# Substitutions in an antibody Fv against a Nostoc lysozyme inhibitor domain

The starting design is an antibody Fv that sits, mainly through its heavy-chain loops, on the strands and adjoining loops of a C-type lysozyme inhibitor domain-containing protein from an unclassified Nostoc. All structures and outcomes here come from prediction rather than measurement, and real binding may differ.

Target: MIAHFALPASADSTANLLLNLQCEGGYNVNIWKTKKSSELLYRSASSNGNLSLGKGTSQATEGVRVYKFQNGNYQYWVWDGTLDSQQSGTLEVYKDNSIQQKYACTKR

Starting design: VH: EVQLQQSGAELVKPGASVKLSCTASGFLIRNSFIHWVKQRPEQGLEWIGRILSVLDSIRYDPKFQGKATITADTSSNSAYLQVSSLTSEDTAVYYCARVDFDISAMAYWGQGTSVTVSS VL: DIQMTQTTSSLSASLGDRVTISCRASQDIDNKLNWYQQKPDGTVKLLIYYTSRLHSGVPSRFSGSGSGTDYSLTISNLEQEDVATYFCQQNYDYPTTFGGGTKLEIK

This is the structural model for those sequences.
Amino acid sequence: MIAHFALPASADSTANLLLNLQCEGGYNVNIWKTKKSSELLYRSASSNGNLSLGKGTSQATEGVRVYKFQNGNYQYWVWDGTLDSQQSGTLEVYKDNSIQQKYACTKR
Amino acid sequence: EVQLQQSGAELVKPGASVKLSCTASGFLIRNSFIHWVKQRPEQGLEWIGRILSVLDSIRYDPKFQGKATITADTSSNSAYLQVSSLTSEDTAVYYCARVDFDISAMAYWGQGTSVTVSS
Amino acid sequence: DIQMTQTTSSLSASLGDRVTISCRASQDIDNKLNWYQQKPDGTVKLLIYYTSRLHSGVPSRFSGSGSGTDYSLTISNLEQEDVATYFCQQNYDYPTTFGGGTKLEIK
Repeated sequence: MIAHFALPASADSTANLLLNLQCEGGYNVNIWKTKKSSELLYRSASSNGNLSLGKGTSQATEGVRVYKFQNGNYQYWVWDGTLDSQQSGTLEVYKDNSIQQKYACTKR
Repeated sequence: EVQLQQSGAELVKPGASVKLSCTASGFLIRNSFIHWVKQRPEQGLEWIGRILSVLDSIRYDPKFQGKATITADTSSNSAYLQVSSLTSEDTAVYYCARVDFDISAMAYWGQGTSVTVSS
Repeated sequence: DIQMTQTTSSLSASLGDRVTISCRASQDIDNKLNWYQQKPDGTVKLLIYYTSRLHSGVPSRFSGSGSGTDYSLTISNLEQEDVATYFCQQNYDYPTTFGGGTKLEIK
């Protein structure tokens, strides 16, 4: 039996992968951009479950990009460090504008 | 309201070190670019370096590598500049400033800290 | 390093005048040019970013222009509060660098 490597629908003609992070706590985090509407998508997976968010925004300066996603009173900020960073990325989780969790990440 | 409050003036002897502080209110140091800028008497502005704590990212102008050490303490919402092996060339006003992602510019400046190196 | 040159180190003008301060980069900086005002008491404020964009709260009598290596800041209807030193800054490449400053006085 050949193991199938079916990619998520977002890996086909509908979206491009912008960022793949492996984070502390066993989280895998992906940022996608849809081809039709240029919508930024957040996808995370772990042994504790998956989270899918849309309507993200991004900002960039000085070789750093941050992707921001809202889910109710929670915010998910995904930091993409470049050549000048000691680590490849960081996932921050905010609740009501207060930091709840910070996960160090590496790019894959 | 975004503010950066810097520590008070310093009178120090050659060969010593000084550590200057920059405390933020209205925003978090942890996820902001904090820059340090030097201005000698009657001189222009000179960039020293910057820190982004969320990525443990620190960058210096090569001229200040080894001379300046930039750190941050997210629990006190403060950034620091240490200047070592002081000489008369280190007599200056030192500013901290926050760079805004949206505009890529130093939108908010501290009031400056005067350091005088006197033998 | 990218050198930023403000050839005029001081400038004297009258209230109500229109003044222009020049800034030249040693290479093309892709309009990544900011202007700052430093008051005599040492207070520094951002005026203009990305060549021509006015920062929030800055009076509309300030404007910026330029491209490539040549940039300018214009102050129309000069007021007493405009007595300051004006610095350009490139944020195109590390290390970010400033012009030498232009001190504006009112005669």

Numbering is sequential along each chain. H: and L: mark the binder's heavy and light chains, and unprefixed residues belong to the target.

H:Leu52, H:Val54, H:Leu55 and H:Phe101 cover a hydrophobic patch around Val64 and Trp79. Nearby, Glu62 forms a salt bridge with H:Arg50 and hydrogen bonds with H:His35 and L:Tyr94. H:Arg30 pairs with Glu92, and H:Arg59 with Asp84. Each round modifies the best design so far, called the template.

## Round 1: H:D56L and L:Y92F

When H:D56L and L:Y92F are introduced, predicted binding improves. In CDR-H2, H:Asp56 only grazes Gln86 and Gln87, whereas leucine rests against both and makes a backbone hydrogen bond with Gln86. H:Leu55 also gains a backbone bond to Gln87. Neither residue at L:92 steadily contacts the target, so a better-seated CDR-H2 is the likelier explanation, although neither substitution is isolated. The variant becomes the template.

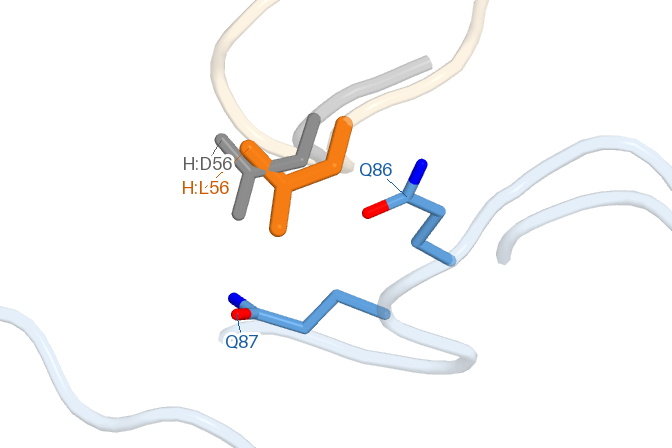
H:D56L beside Gln86 and Gln87, with the old side chain gray, the new one orange and target residues blue. Here and below, any dashes link polar atoms that lie close in one sampled model; the discussion ignores those that don't recur across predictions.

## Round 2: H:L55R and H:D102S

The H:L55R, H:D102S variant is predicted to perform far worse than the template. No reliable complex emerges, so only the old contacts offer clues. H:Leu55 lies among Val64, Trp79, Gly81 and Gly89, a poor setting for a long, charged arginine. Serine may also be too short to keep the hydrogen bond from H:Asp102 to Gln59.

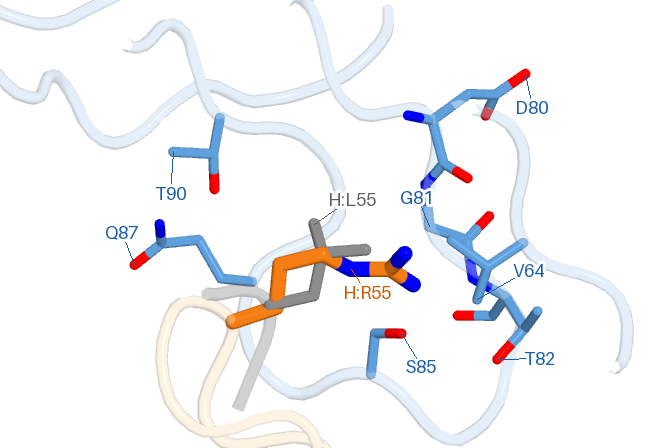
H:L55R laid onto the earlier pose, with target residues including Val64, Asp80, Gly81 and Gln87.

## Round 3: H:L52F and L:Y94K

With H:L52F and L:Y94K, the binder is expected to bind much less tightly, and its placement becomes uncertain. Phenylalanine may crowd Val64, which H:Leu52 touches. Lysine could complement Glu62 in charge, but it gives up the tyrosine ring lying against that residue. Either could be responsible.

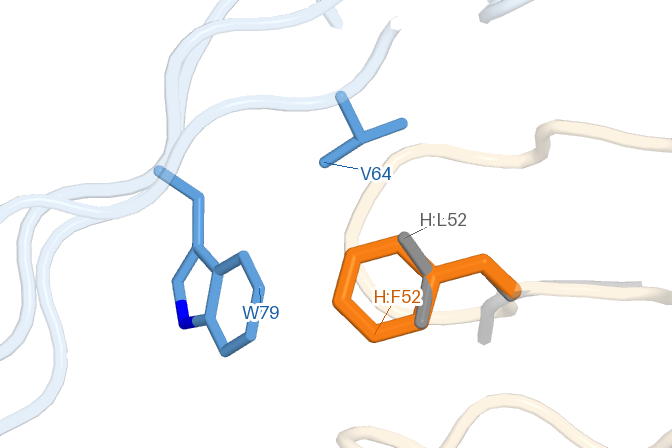
H:L52F beside Val64 and Trp79.

## Round 4: H:F33A and H:F101H

H:F33A with H:F101H probably brings a large loss in predicted affinity. H:Phe33 covers Thr61, Glu62 and Val64, while H:Phe101 spans Gln59 to Thr61 and reaches Trp79. Shrinking one ring and making the other polar plausibly removes too much nonpolar contact, and no dependable pose remains.

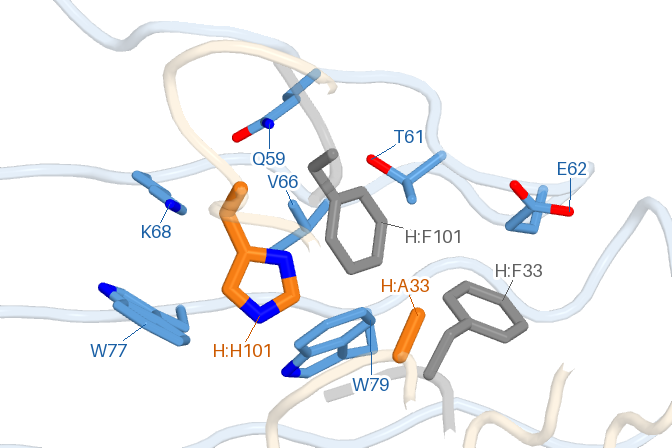
H:F101H and H:F33A, with target residues including Gln59, Thr61, Glu62 and Trp79.

## Round 5: H:F33Y, H:L52I and H:S57N

When H:F33Y, H:L52I and H:S57N enter the template, predicted binding declines sharply. They add a hydroxyl near Glu62, move a side-chain branch beside Val64, and enlarge a serine that hydrogen-bonds to Asp84. Each looks conservative, but without a trustworthy complex their effects cannot be separated.

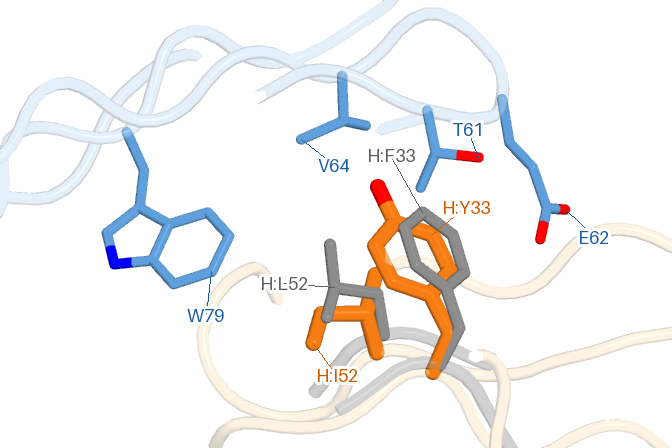
H:F33Y and H:L52I laid onto the earlier pose, beside Thr61, Glu62, Val64 and Trp79.

## Round 6: H:L55Y

The H:L55Y variant performs far worse than the template in the prediction, finding no convincing position on the target. Leucine fits against Trp79 and two glycines while its backbone bonds to Gln86 and Gln87. Tyrosine, like arginine in round 2, is longer and more polar, which suggests a snug site suited to a compact hydrophobic residue.

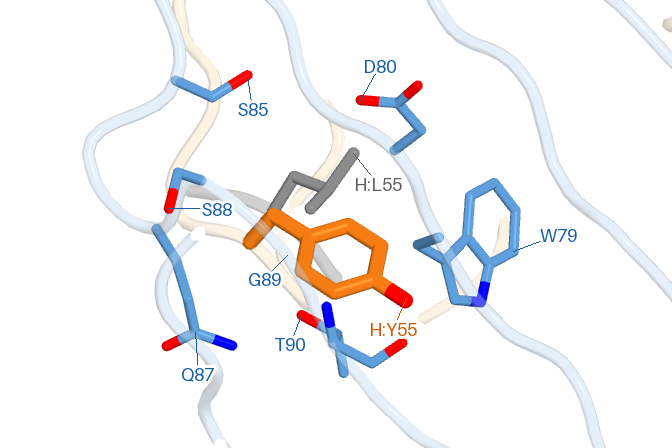
H:L55Y laid onto the earlier pose, with target residues including Trp79, Gln87 and Gly89.

## Round 7: H:S104V and L:Y94R

With H:S104V and L:Y94R, the modelled binder appears to bind less tightly. Valine touches Thr61 but cannot keep the serine's hydrogen bond. Arginine exchanges the tyrosine's contacts with Glu62 for a bond to its backbone and a salt bridge with Asp84. The new charge pair is not enough to make the combination favorable.

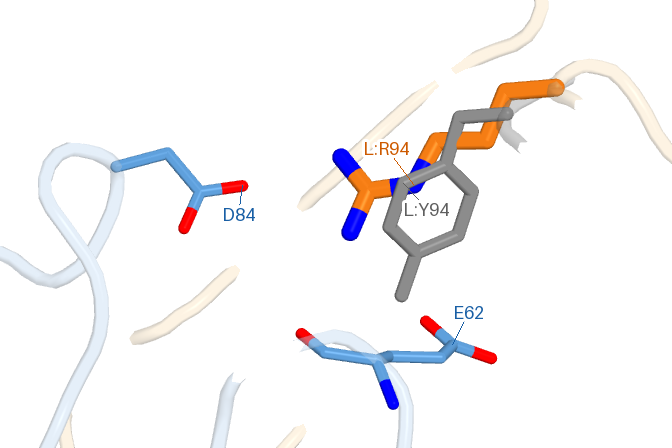
L:Y94R beside Glu62 and Asp84.

## Round 8: H:F33Y

H:F33Y alone probably causes a large loss in predicted affinity. Tyrosine meets Thr61, Glu62 and Val64 just as phenylalanine does, so the contacts do not explain the result. Burying a hydroxyl may be costly here. This substitution could by itself account for round 5.

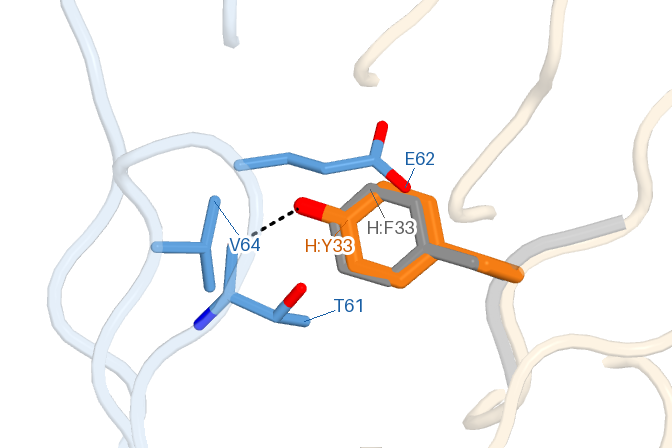
H:F33Y beside Thr61, Glu62 and Val64.

## Round 9: H:S104V

When H:S104V is introduced alone, predicted binding declines. Nonpolar contact with Thr61 again replaces a hydrogen bond, apparently a poor trade. This could explain round 7, leaving the effect of L:Y94R unsettled.

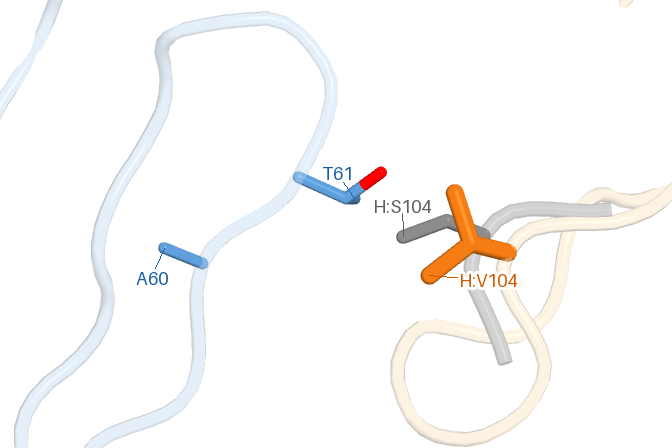
H:S104V beside Ala60 and Thr61.

## Round 10: H:F101M

The H:F101M variant is predicted to outperform the template. In CDR-H3, methionine retains the ring's contacts with Gln59, Ala60, Thr61 and Trp79 and adds Val66. Its flexible chain may follow the strand surface more closely. Elsewhere, H:Leu28 settles against the target's Tyr94. This variant becomes the template.

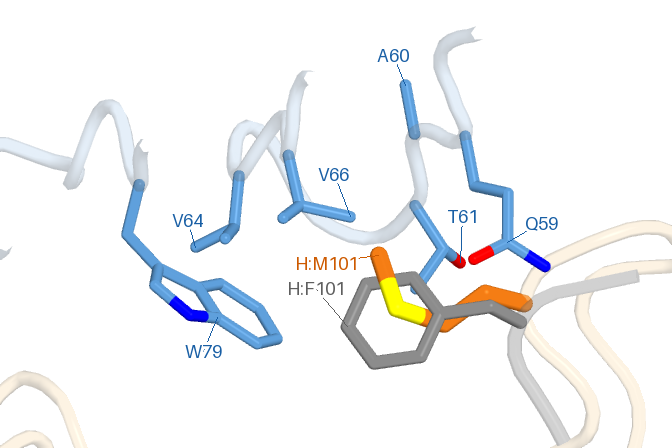
H:F101M among Gln59, Ala60, Thr61, Val64, Val66 and Trp79.

## Round 11: H:R50N, H:V99Q and H:M101W

With H:R50N, H:V99Q and H:M101W, the binder is expected to bind far less tightly, and no arrangement is well supported. Asparagine cannot keep the salt bridges H:Arg50 makes here with Glu62 and Asp84. Glutamine lengthens a residue that only skims Thr61 and Glu62, and tryptophan may overfill the methionine's site. Their shares of the loss are unknown.

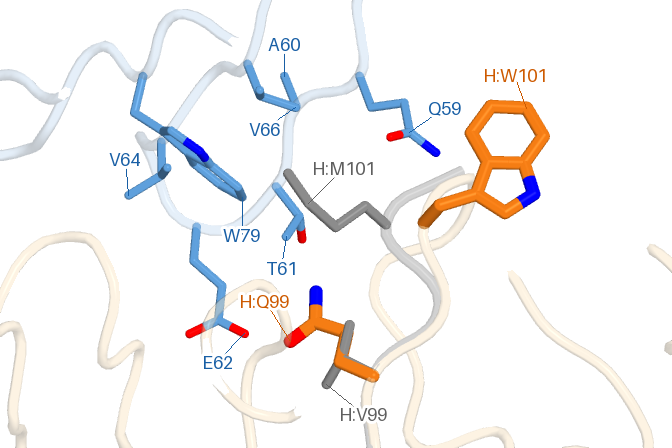
H:M101W and H:V99Q laid onto the earlier pose, with target residues including Thr61, Glu62, Val66 and Trp79.

## Round 12: H:F33L

H:F33L probably makes no real difference to predicted affinity. Leucine only brushes Thr61 and Glu62, and both it and H:Leu55 lose touch with Val64. The aromatic ring thus seems dispensable: a smaller nonpolar residue is tolerated where tyrosine is not. The template keeps phenylalanine.

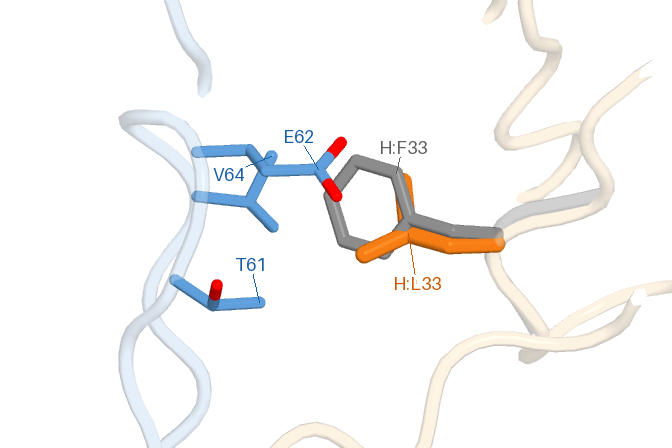
H:F33L beside Thr61, Glu62 and Val64.

## Round 13: H:R30T and H:L52F

When H:R30T and H:L52F are introduced, predicted binding falls steeply and the pose becomes unreliable. Threonine removes a positive charge near Lys102, which might help, but probably forfeits contact with Ile99. H:L52F also appears in round 3, so crowding at Val64 and Trp79 is a reasonable suspicion, though unproven.

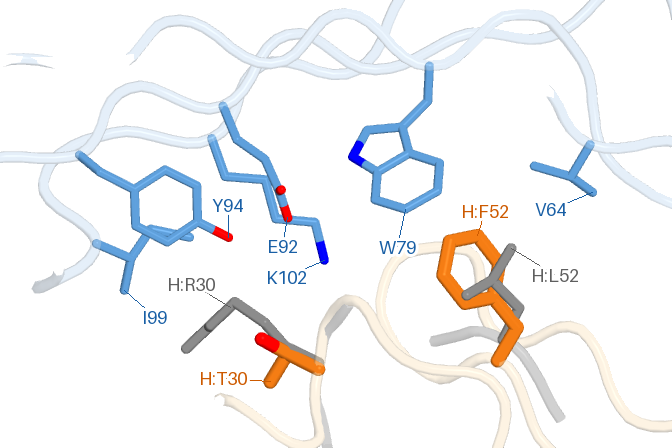
H:L52F and H:R30T, with Val64, Trp79, Glu92, Tyr94, Ile99 and Lys102.

## Round 14: H:L28T

The H:L28T variant is computed to perform worse than the template. In CDR-H1, leucine leans on the target's Tyr94, while the shorter, more polar threonine makes no lasting contact. This peripheral hydrophobic contact appears useful, and extra contact between H:Arg59 and Asp84 does not compensate.

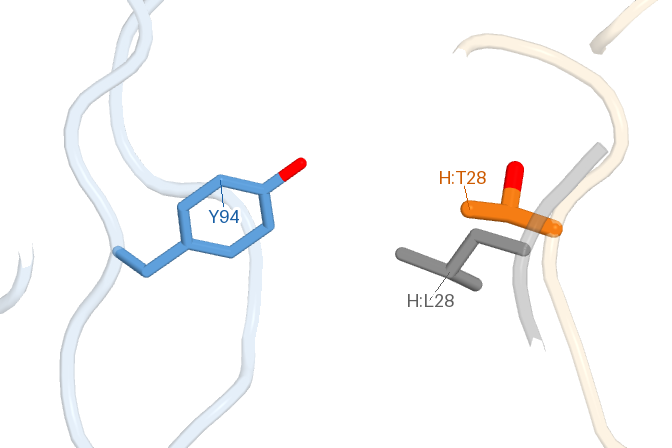
H:L28T beside the target's Tyr94.

## Round 15: H:F33L, L:N91L and L:D93P

With H:F33L, L:N91L and L:D93P, the binder is predicted to bind more tightly. H:Leu33 keeps only the Glu62 contact of the former ring. L:Leu91 now lies against Glu62, whereas asparagine merely grazed Thr61, and L:Phe92 joins it. Proline, like the aspartate before it, makes no steady contact but may stiffen CDR-L3. These changes apparently outweigh the lost contacts of H:Val54 with Gln87 and H:Leu55 with Val64.

Since H:F33L alone is neutral, the gain probably involves the light-chain substitutions, possibly in cooperation with it. All three enter the template.

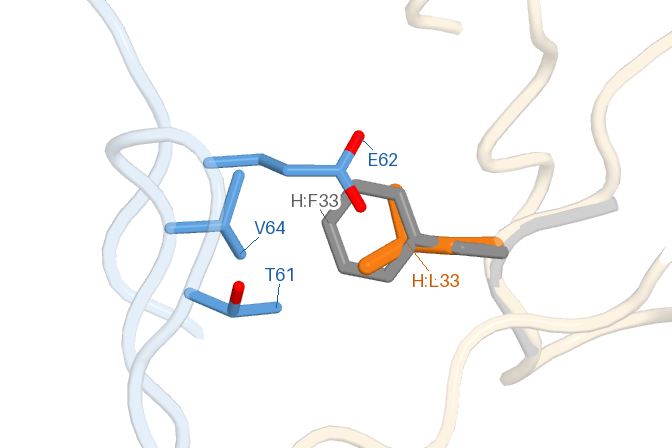
H:F33L with Thr61, Glu62 and Val64.

## Round 16: H:L56G and H:M101F

H:L56G with H:M101F probably leaves predicted affinity unchanged. Glycine retains only slight contact with Gln86, although H:Val54 regains its bond to Gln87. Phenylalanine touches Val64 instead of Val66. The effects may offset each other, or methionine's advantage may depend on its surroundings. The template stands.

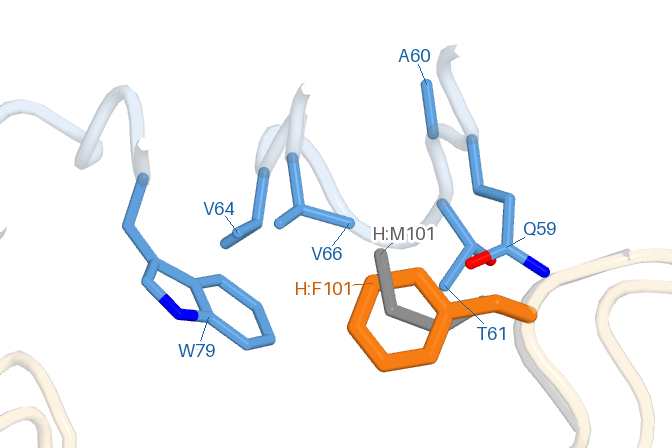
H:M101F among Gln59, Ala60, Thr61, Val64, Val66 and Trp79.

## Round 17: H:L56P

When H:L56P is introduced, predicted binding holds steady. Proline loses the leucine's contacts with Gln86 and Gln87, including the backbone hydrogen bond. Meanwhile H:Leu55 trades Trp79 for Val64, H:Ser57 bonds to Asp84, and L:Phe92 reaches Leu83. The interface seems able to compensate, so round 1 may owe less to leucine itself than to removing aspartate or to L:Y92F. The template is retained.

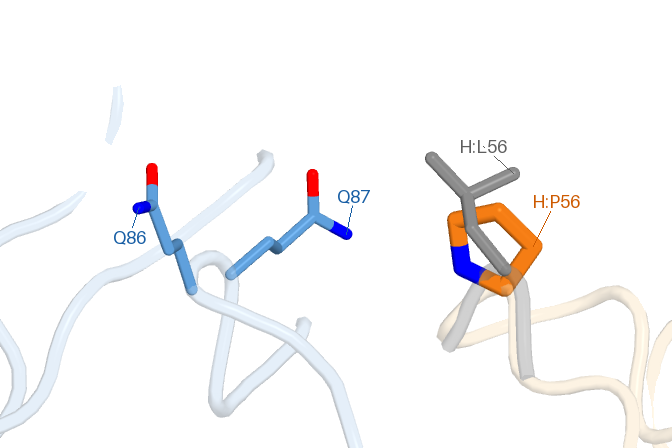
H:L56P beside Gln86 and Gln87.

## Round 18: H:R59H and H:M101V

The H:R59H, H:M101V variant is expected to perform worse than the template. Histidine keeps a hydrogen bond to Asp84 but not the salt bridge. The short valine touches Gln59 and Thr61 without reaching Ala60, Val66 or Trp79. Either change could contribute, and neither is kept.

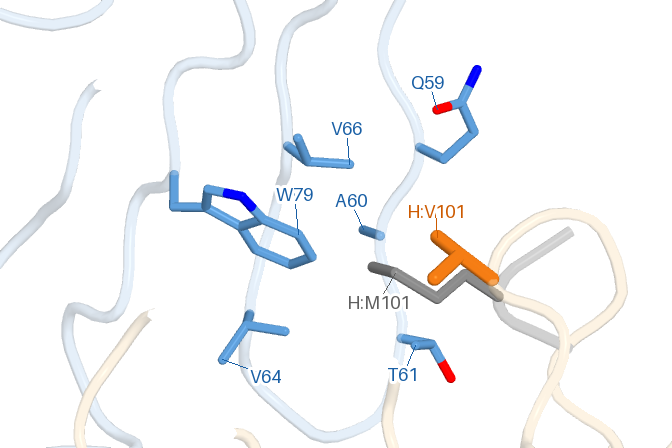
H:M101V with Gln59, Ala60, Thr61, Val64, Val66 and Trp79.

## The resulting design

The best design is that of round 15, carrying H:F33L, H:D56L, H:F101M, L:N91L, L:Y92F and L:D93P. It is predicted to bind far better than the start, with a confidently modelled interface.

Final design: VH: EVQLQQSGAELVKPGASVKLSCTASGFLIRNSLIHWVKQRPEQGLEWIGRILSVLLSIRYDPKFQGKATITADTSSNSAYLQVSSLTSEDTAVYYCARVDMDISAMAYWGQGTSVTVSS VL: DIQMTQTTSSLSASLGDRVTISCRASQDIDNKLNWYQQKPDGTVKLLIYYTSRLHSGVPSRFSGSGSGTDYSLTISNLEQEDVATYFCQQLFPYPTTFGGGTKLEIK

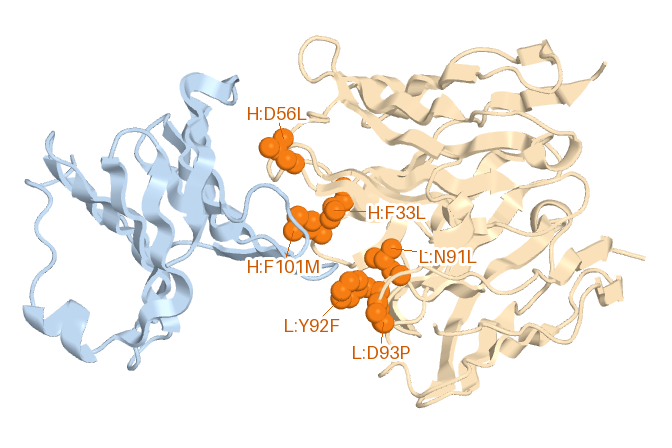
The final complex, with the target pale blue, the binder pale orange and side chains that differ from the start as orange spheres.

## What this target wants

The predictions favor closely fitted hydrophobic residues around Trp79: leucine at H:52 and H:55, and methionine, or in some settings phenylalanine, at H:101. Leucine at H:28 usefully covers the target's Tyr94, while H:56 tolerates varied uncharged residues.

Around Glu62, the favored design combines polar partners (H:Arg50, H:His35 and L:Tyr94) with nonpolar neighbors (H:Leu33, L:Leu91 and L:Phe92). It also retains H:Ser104 for Thr61 and H:Arg59 for Asp84.

The clearest substitutions to avoid, on these predictions, are tyrosine at H:33 or H:55, valine at H:104 and threonine at H:28. Phenylalanine at H:52, arginine at H:55, removal of H:Arg50 or H:Arg59, and histidine, tryptophan or valine at H:101 are also suspect, though seen only in combinations.